User: The target is a DUF1488 domain-containing protein from Roseicella: MTELSTKPIAVRPRCDGRHLRFEMVDDGRRVACAISVMALEDLSGTRCYRPADQLKSFALAREQIEAIALNKINMKAQDASGLLTIWSNDVDDLLSNAG
The starting antibody Fv is: VH: EVQLQESGPSLVKPSQTLSLTCSVTGDDVLFGSWSWIRKFPGNKLEYMGYIFGLGRTIYHPSLKSRISITRDTSKNQYYLQLNSVTTEDTATYYCARWSGVYWGQGTSVTVSS VL: DIVLTQSPATLSVTPGDSVSLSCRASQSVQSFLHWYQQKSHESPRLLIKYAKYRVSGIPSRFSGSGSGTDFTLSINSVETEDFGMYFCQQANFKPYTFGGGTKLEIK

Computed backbone of the complex, before any changes:
């Protein structure tokens, strides 16, 4: 039986300003995630130079970020350390797909 | 906690513009993604489009020439405008959170002379 | 547009029966498939998101499975409040599309 939670538990910018870290819960397990600042800007439609801007931009696009992360978890796209990273290519796929 | 409520006319004449408002309580419209979905007679559902981020929109291609979804964060509302309606636009219109978790009650709109 | 084909169109059951509802996509939607219940004169109610994740507050008798093109909603031991329409919806390709629905009715 799969335990269900897709909400980020924690959201924080990285010191280098190139990624924002967050966590997802999948079947009771924590999955460490990151989204690149470029991907975040593509999703939110706003520039994210400062950490506070990154947090705001995450909040603006939270539902789409969660959807991308969950799909990548289902595809087992974590790296060797277990980190799942959302890149601009992932956002482009979500925004440009047509049926 | 989060509640959505549609408002607007129930009768619109052909060639006019249908304008609907969704009022949101319990959450901030700025920090969400918000959809319009309609249900035609015969139980067919159509995802019309949504607004997210700082005002980005995604529209159904068949509607793109006549649809507009906008929002007013000071009123905590978002809106549907559908131009040049015909009788084929007769439907129940729903506002909904993009996630699908929260829906308004729906508002029935008839397009007729 | 992605066509979602739901079968059967109508499913007649007695409370206590277990049932499976099918949704098939005309091309892969990965895991971006949601299930809704809609009773007469009510708004849609999200049951399952992303193929398999039950929404908070939805009874455990509901479960979802599948990926790609073939998806199933299962209801273990149908209760009287479960009768109504069930729709699948894909969110992988724009425009997002819904299936034609399955009516779950009392036998």
């Amino acid at each position: 039986m799969t335990e269900l939670s897709t909400k980020p538990i924690a959201v924080r910018p990285r010191c280098d300003g190139r990624h924002l870290r967050f966590e997802m819960v999948d079947d009771g397990r924590r999955v460490a995630c990151a989204i690149s600042v470029m991907a975040l800007e593509d999703l939110s439609g706003t520039r994210c130079y400062r950490p506070a801007d990154q947090l705001k931009s995450f909040a603006l696009a939270r539902e789409q970020i969660e959807a991308i992360a969950l799909n990548k978890i289902n595809m087992k796209a974590q790296d060797a350390s277990g980190l799942l990273t959302i890149w601009s290519n992932d956002v482009d796929d979500l925004l440009s797909n047509a049926g | 906690e989060v509640q959505l409520q549609e408002s607007g006319p129930s009768l619109v004449k052909p060639s006019q513009t249908l304008s609907l408002t969704c009022s949101v309580t319990g959450d901030d419209v700025l920090f969400g993604s918000w959809s319009w979905i309609r249900k035609f007679p015969g139980n067919k559902l159509e995802y019309m489009g949504y607004i997210f981020g700082l005002g980005r929109t995604i529209y159904h291609p068949s509607l793109k020439s006549r649809i507009s979804i906008t929002r007013d964060t000071s009123k905590n509302q978002y809106y549907l405008q559908l131009n040049s309606v015909t009788t084929e636009d007769t439907a129940t219109y729903y506002c909904a959170r993009w996630s699908g978790v929260y829906w308004g009650q729906g508002t029935s709109v008839t397009v007729s002379s | 547009d992605i066509v979602l084909t739901q079968s059967p169109a109508t499913l007649s059951v007695t409370p206590g029966d277990s049932v499976s509802l099918s949704c098939r996509a005309s091309q892969s939607v990965q895991s971006f498939l949601h299930w809704y219940q809609q009773k007469s004169h009510e708004s849609p109610r999200l049951l399952i998101k992303y193929a398999k994740y039950r929404v908070s507050g939805i009874p455990s008798r509901f479960s979802g499975s599948g990926s790609g093109t073939d998806f199933t909603l299962s209801i273990n031991s149908v209760e009287t409040e479960d009768f109504g329409m069930y729709f699948c919806q894909q969110a992988n390709f724009k425009p997002y599309t819904f299936g034609g629905g399955t009516k779950l009715e009392i036998k």
Where do they meet?

Expert: The heavy chain covers a helical surface around target L60, E63 and Q64, and the light chain continues past A67, N71 and N74 to the target's tail. Every structure and binding outcome here is computed, not measured. Numbering is sequential along each chain. Binder residues are marked heavy or light, and the rest are the target's.

User: Heavy F31 in CDR-H1 rests on A59 and L60, heavy Y50 grazes Q64, and heavy R97 in CDR-H3 forms a salt bridge with E63. Would heavy F31V, Y50I and R97W together hurt the binder's grip?

Expert: Yes, they are predicted to weaken binding, so the start remains the baseline. No reliable pose emerges. Losing the charge opposite E63 is a plausible cause, though the swaps are not separated.

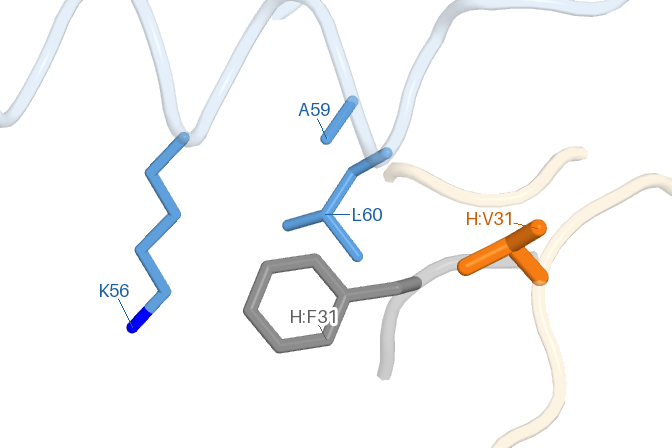
Heavy F31V near target K56, A59 and L60, with the old side chain gray, the new orange and the target blue. These views use one predicted model apiece and draw its polar contacts as dashes; the text goes by what most predictions agree on, which may be fewer bonds.

User: Heavy F52 in CDR-H2 lies against Q64 and L95. If heavy F52W were made, would binding suffer?

Expert: No, predicted binding improves, making this the baseline. Tryptophan keeps both contacts and adds L43 and A61, probably because its larger ring covers more nonpolar surface.

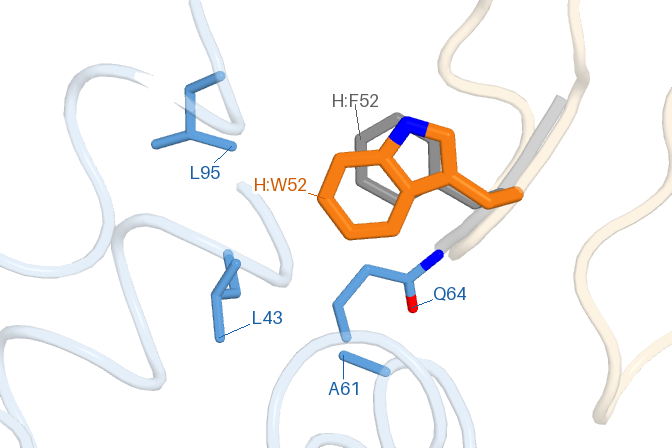
Heavy F52W with target L43, A61, Q64 and L95.

User: Light S31 in CDR-L1 hydrogen-bonds to N71 and N74, while light Y53 in CDR-L2 touches T6, D26 and L70. Is binding enhanced by light S31G with light Y53F?

Expert: No, it is diminished in the prediction. Glycine keeps the backbone bond to N71 but loses N74, and phenylalanine sits against L4 and L70. Either missing hydroxyl could matter on this polar patch.

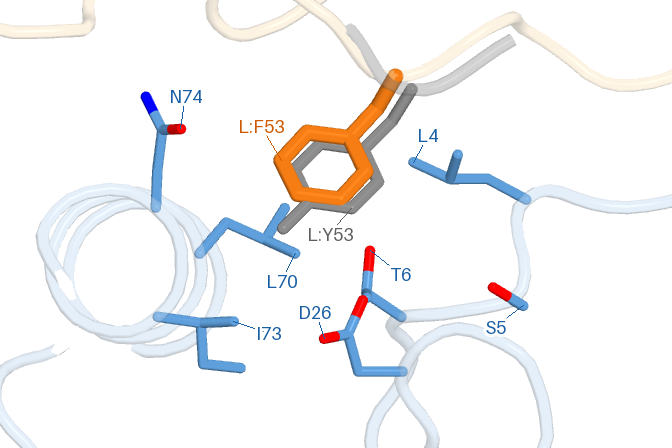
Light Y53F with target L4, T6, D26 and L70.

User: Heavy S33 in CDR-H1 hydrogen-bonds to E63 and Q64. Does heavy S33N, paired with light Y53H at that same tyrosine, do anything to binding?

Expert: Yes, it weakens modelled binding. Asparagine keeps serine's partners, and histidine trades packing for hydrogen bonds to D26 and N74. Bonds elsewhere to L43 and D93 disappear, but the contacts do not clearly implicate either swap.

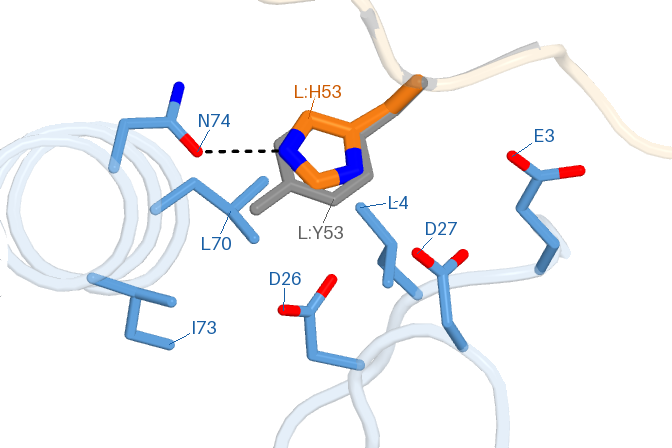
Light Y53H with target D26, L70 and N74.

User: Heavy F31 covers A59 and L60, and heavy W98 in CDR-H3 lies across E63 and Q64. Do heavy F31W and W98L reduce affinity?

Expert: Yes, predicted affinity falls sharply, with no dependable pose. Leucine may be too small to replace the broad ring against the helix, though either swap could be responsible.

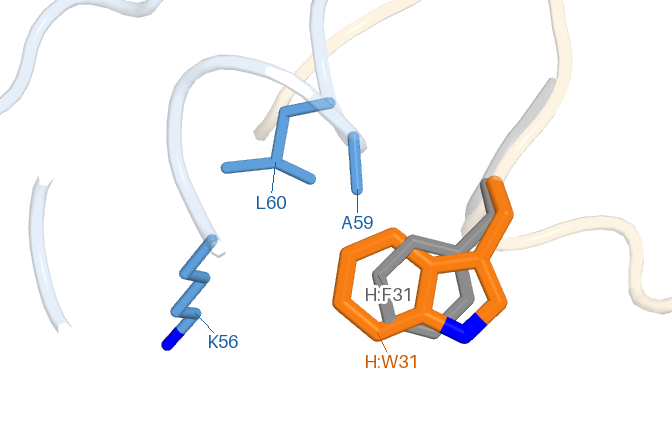
Heavy F31W near target K56, A59 and L60.

User: Light F32 in CDR-L1 touches A67 and N71. Does light F32Y, together with that same heavy F31W, weaken binding?

Expert: No, the pair strengthens predicted binding and joins the baseline. Heavy W31 still covers A59 and L60, and light Y32 rests on N71, so the contacts do not explain the gain. The result does point to heavy W98L as the previous variant's problem.

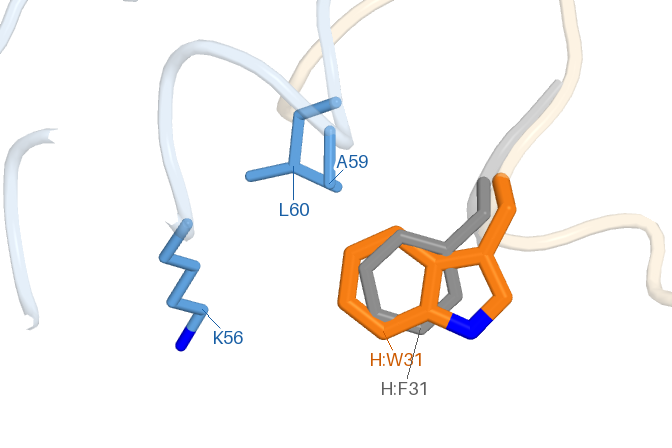
Heavy F31W with target K56, A59 and L60.

User: Heavy G53 in CDR-H2 just brushes L60, and light Y32 rests on N71. Would heavy G53E with light Y32L hurt the grip?

Expert: Yes, computed binding is far weaker, and the pose is uncertain. Glutamate may force bulk and charge against nonpolar L60, while leucine gives up an aromatic face.

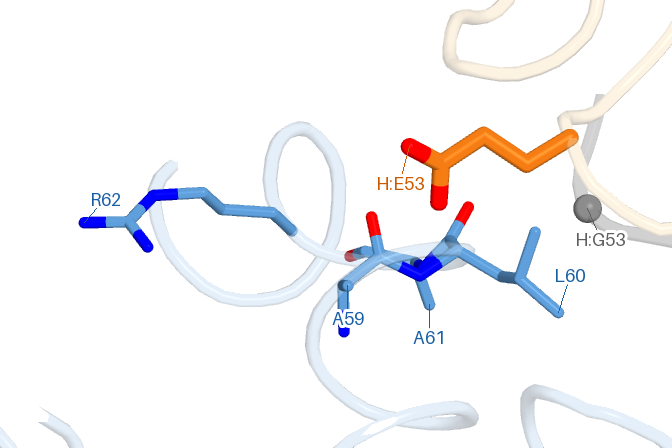
Heavy G53E laid onto the baseline pose, beside target A59, L60, A61 and R62.

User: Heavy W31 touches A59 and L60, and heavy W98 spans E63, Q64 and A67. If heavy W31F and W98H were made, would binding suffer?

Expert: Yes, severely in the prediction, which settles on no clear pose. Earlier baselines tolerate heavy F31, so losing heavy W98 is the likelier cause.

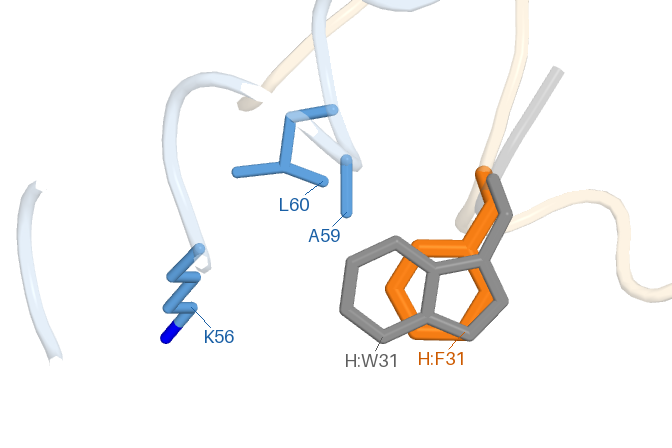
Heavy W31F laid onto the baseline pose, beside target K56, A59 and L60.

User: Heavy W52 contacts L43, Q64 and L95, and light K94 in CDR-L3 bonds to the backbone of D93, L94 and S96. Is binding enhanced by heavy W52F with light K94N?

Expert: Yes, predicted binding is enhanced, and both carry forward. Light N94 pairs backbone to backbone with S96 and A98 and hydrogen-bonds to N97, while heavy F52 keeps L43 and Q64. Since tryptophan beats phenylalanine when swapped alone, the asparagine's fit along the tail probably drives the gain.

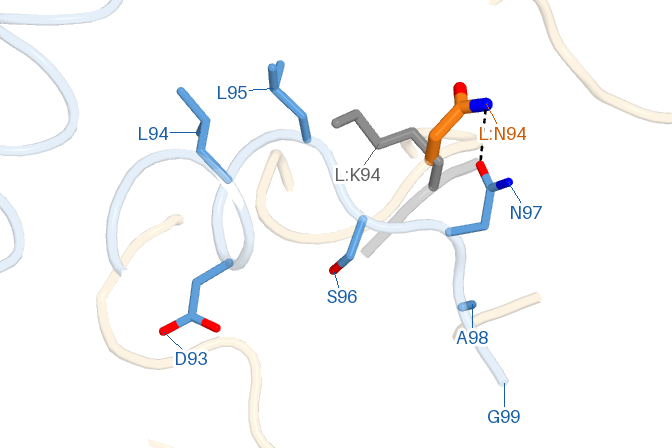
Light K94N with the target tail from D93 to G99.

User: Heavy R56 in CDR-H2 bonds to the backbone of D42 and L43, and light S31 contacts N71 and N74. Do heavy R56K and light S31G reduce affinity?

Expert: Yes, computed affinity decreases. Lysine only skims D42, L43 and L95, perhaps because it lacks arginine's spread of hydrogen-bond donors. Glycine again loses N74, so both may contribute.

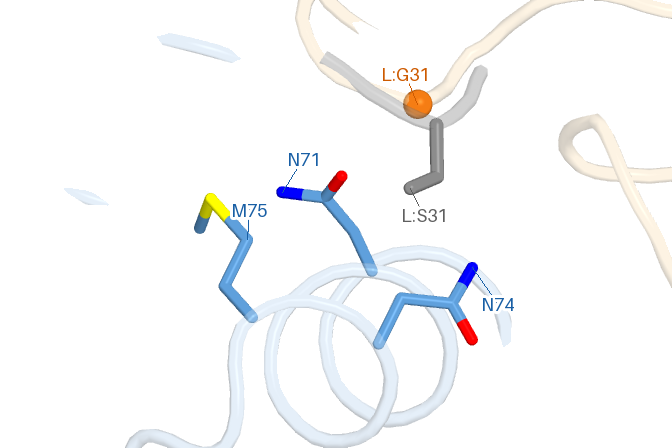
Light S31G with target N71, N74 and M75.

User: Heavy F52 touches L43 and Q64, light Y32 meets A67, N71 and L94, and light K52 in CDR-L2 leans on N74. Does combining heavy F52H, light Y32L and light K52R weaken binding?

Expert: Yes, greatly, as modelled. Arginine gains salt bridges to D26 and D27, but histidine scarcely reaches its partners and leucine keeps only N71. The lost aromatic packing seems to outweigh the new charge pairs.

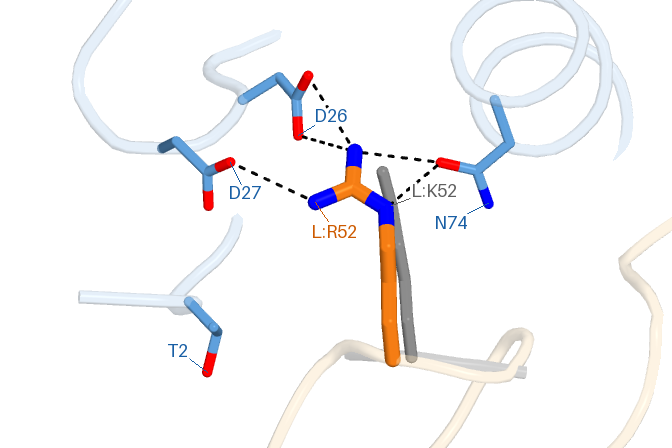
Light K52R with target D26, D27 and N74.

User: Heavy L30 in CDR-H1 sits on L60, heavy R97 pairs with E63, and nearby heavy S99 grazes E63. Would heavy L30D, R97V and S99P hurt the grip?

Expert: Yes, predicted binding drops steeply. Aspartate hardly meets L60, valine and proline make no lasting contact, and heavy S33 loses its bonds to E63. Dismantling the network around that glutamate is a likely cause.

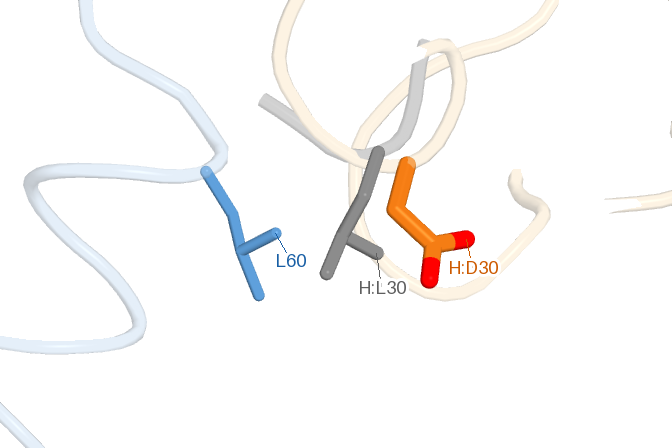
Heavy L30D with target L60.

User: Heavy L30 touches L60, light Y53 contacts T6, D26, L70 and N74, and light F93 in CDR-L3 lies on N97 and A98. If heavy L30Y, light Y53N and light F93P were made, would binding suffer?

Expert: No, it is expected to improve, and all three enter the baseline. Heavy Y30 keeps L60 and adds packing and a hydrogen bond to target K56. Light N53 retains only the bond to N74, neighbouring light K52 gains a salt bridge to D26, and light P93 keeps both tail contacts. The added polar pairings may help, but no swap earns sole credit.

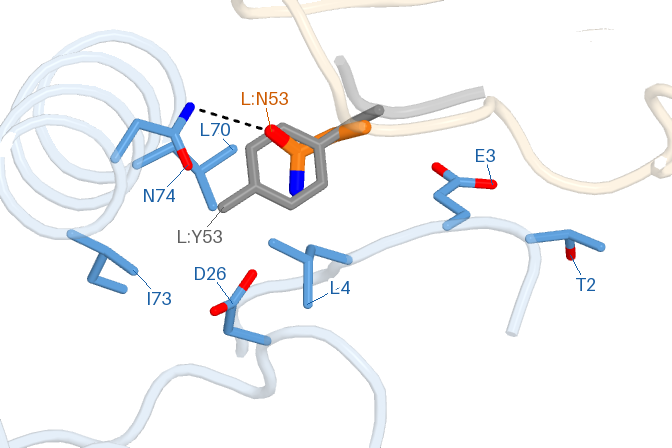
Light Y53N with target D26, L70 and N74.

User: Light Y32 nestles against A67, N71 and L94. Is binding enhanced by light Y32F alone?

Expert: No, predicted binding is diminished. The ring keeps the same partners, but light Q30 and light N92 lose their hydrogen bonds to D93. The hydroxyl may help indirectly, by positioning nearby loops.

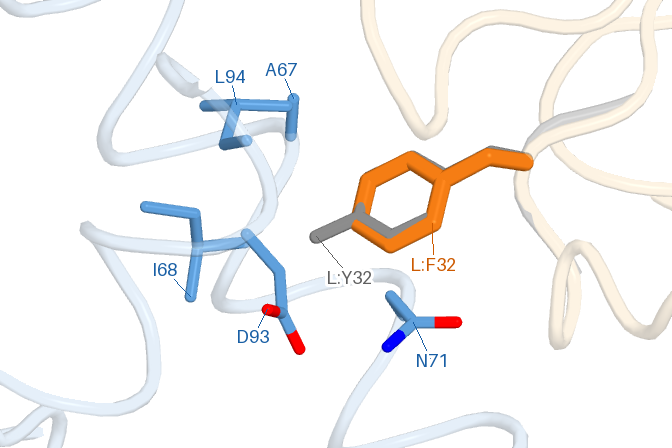
Light Y32F with target A67, N71, D93 and L94.

User: With light Y32 on that same patch and heavy R97 bridging to E63, does heavy R97Y plus light Y32H do anything to binding?

Expert: Yes, it greatly weakens modelled binding. Tyrosine touches E63 without pairing with its charge, histidine loses L94, and heavy W98 leaves Q64 and A67. New backbone bonds to E63 apparently cannot compensate.

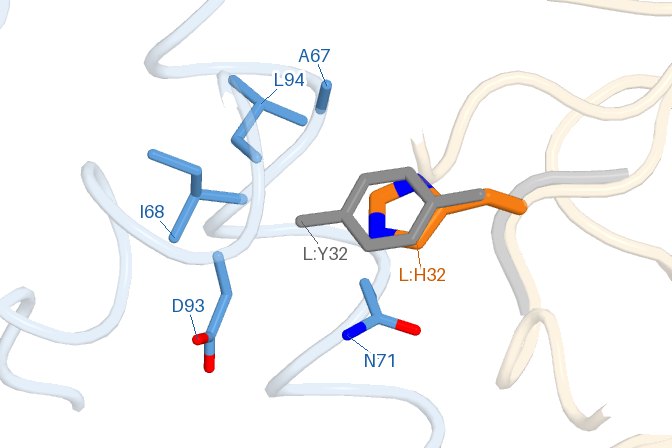
Light Y32H with target A67, N71, D93 and L94.

User: Which design comes out best?

Expert: The one carrying heavy L30Y and F31W with light F32Y, Y53N, F93P and K94N. It has a confidently modelled interface and is predicted to bind far better than the start: VH: EVQLQESGPSLVKPSQTLSLTCSVTGDDVYWGSWSWIRKFPGNKLEYMGYIFGLGRTIYHPSLKSRISITRDTSKNQYYLQLNSVTTEDTATYYCARWSGVYWGQGTSVTVSS VL: DIVLTQSPATLSVTPGDSVSLSCRASQSVQSYLHWYQQKSHESPRLLIKYAKNRVSGIPSRFSGSGSGTDFTLSINSVETEDFGMYFCQQANPNPYTFGGGTKLEIK

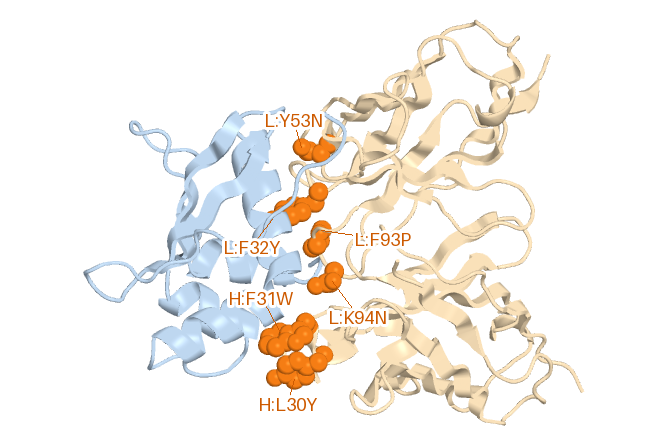
The final complex, with the target pale blue, the binder pale orange and side chains that differ from the start as orange spheres.

User: What does this target want from a binder?

Expert: The predictions favor a positive charge at heavy R97 and a small hydrogen-bonding residue at heavy S33, both facing E63. Around them, they favor aromatic rings along the helix: heavy Y30 and W31 over L60, heavy F52 or W52 at Q64, heavy W98 reaching A67, and light Y32, with its hydroxyl, at N71. The edges suit polar partners, with heavy R56 at the D42 and L43 backbone, light S31 and K52 near N74, and light N94 along the tail.

They disfavor replacing heavy R97 or W98, shrinking heavy F52 or light Y32, cutting light S31 to glycine, and placing acids beside L60. Most of those warnings come from combined swaps, so the individual causes remain inferences.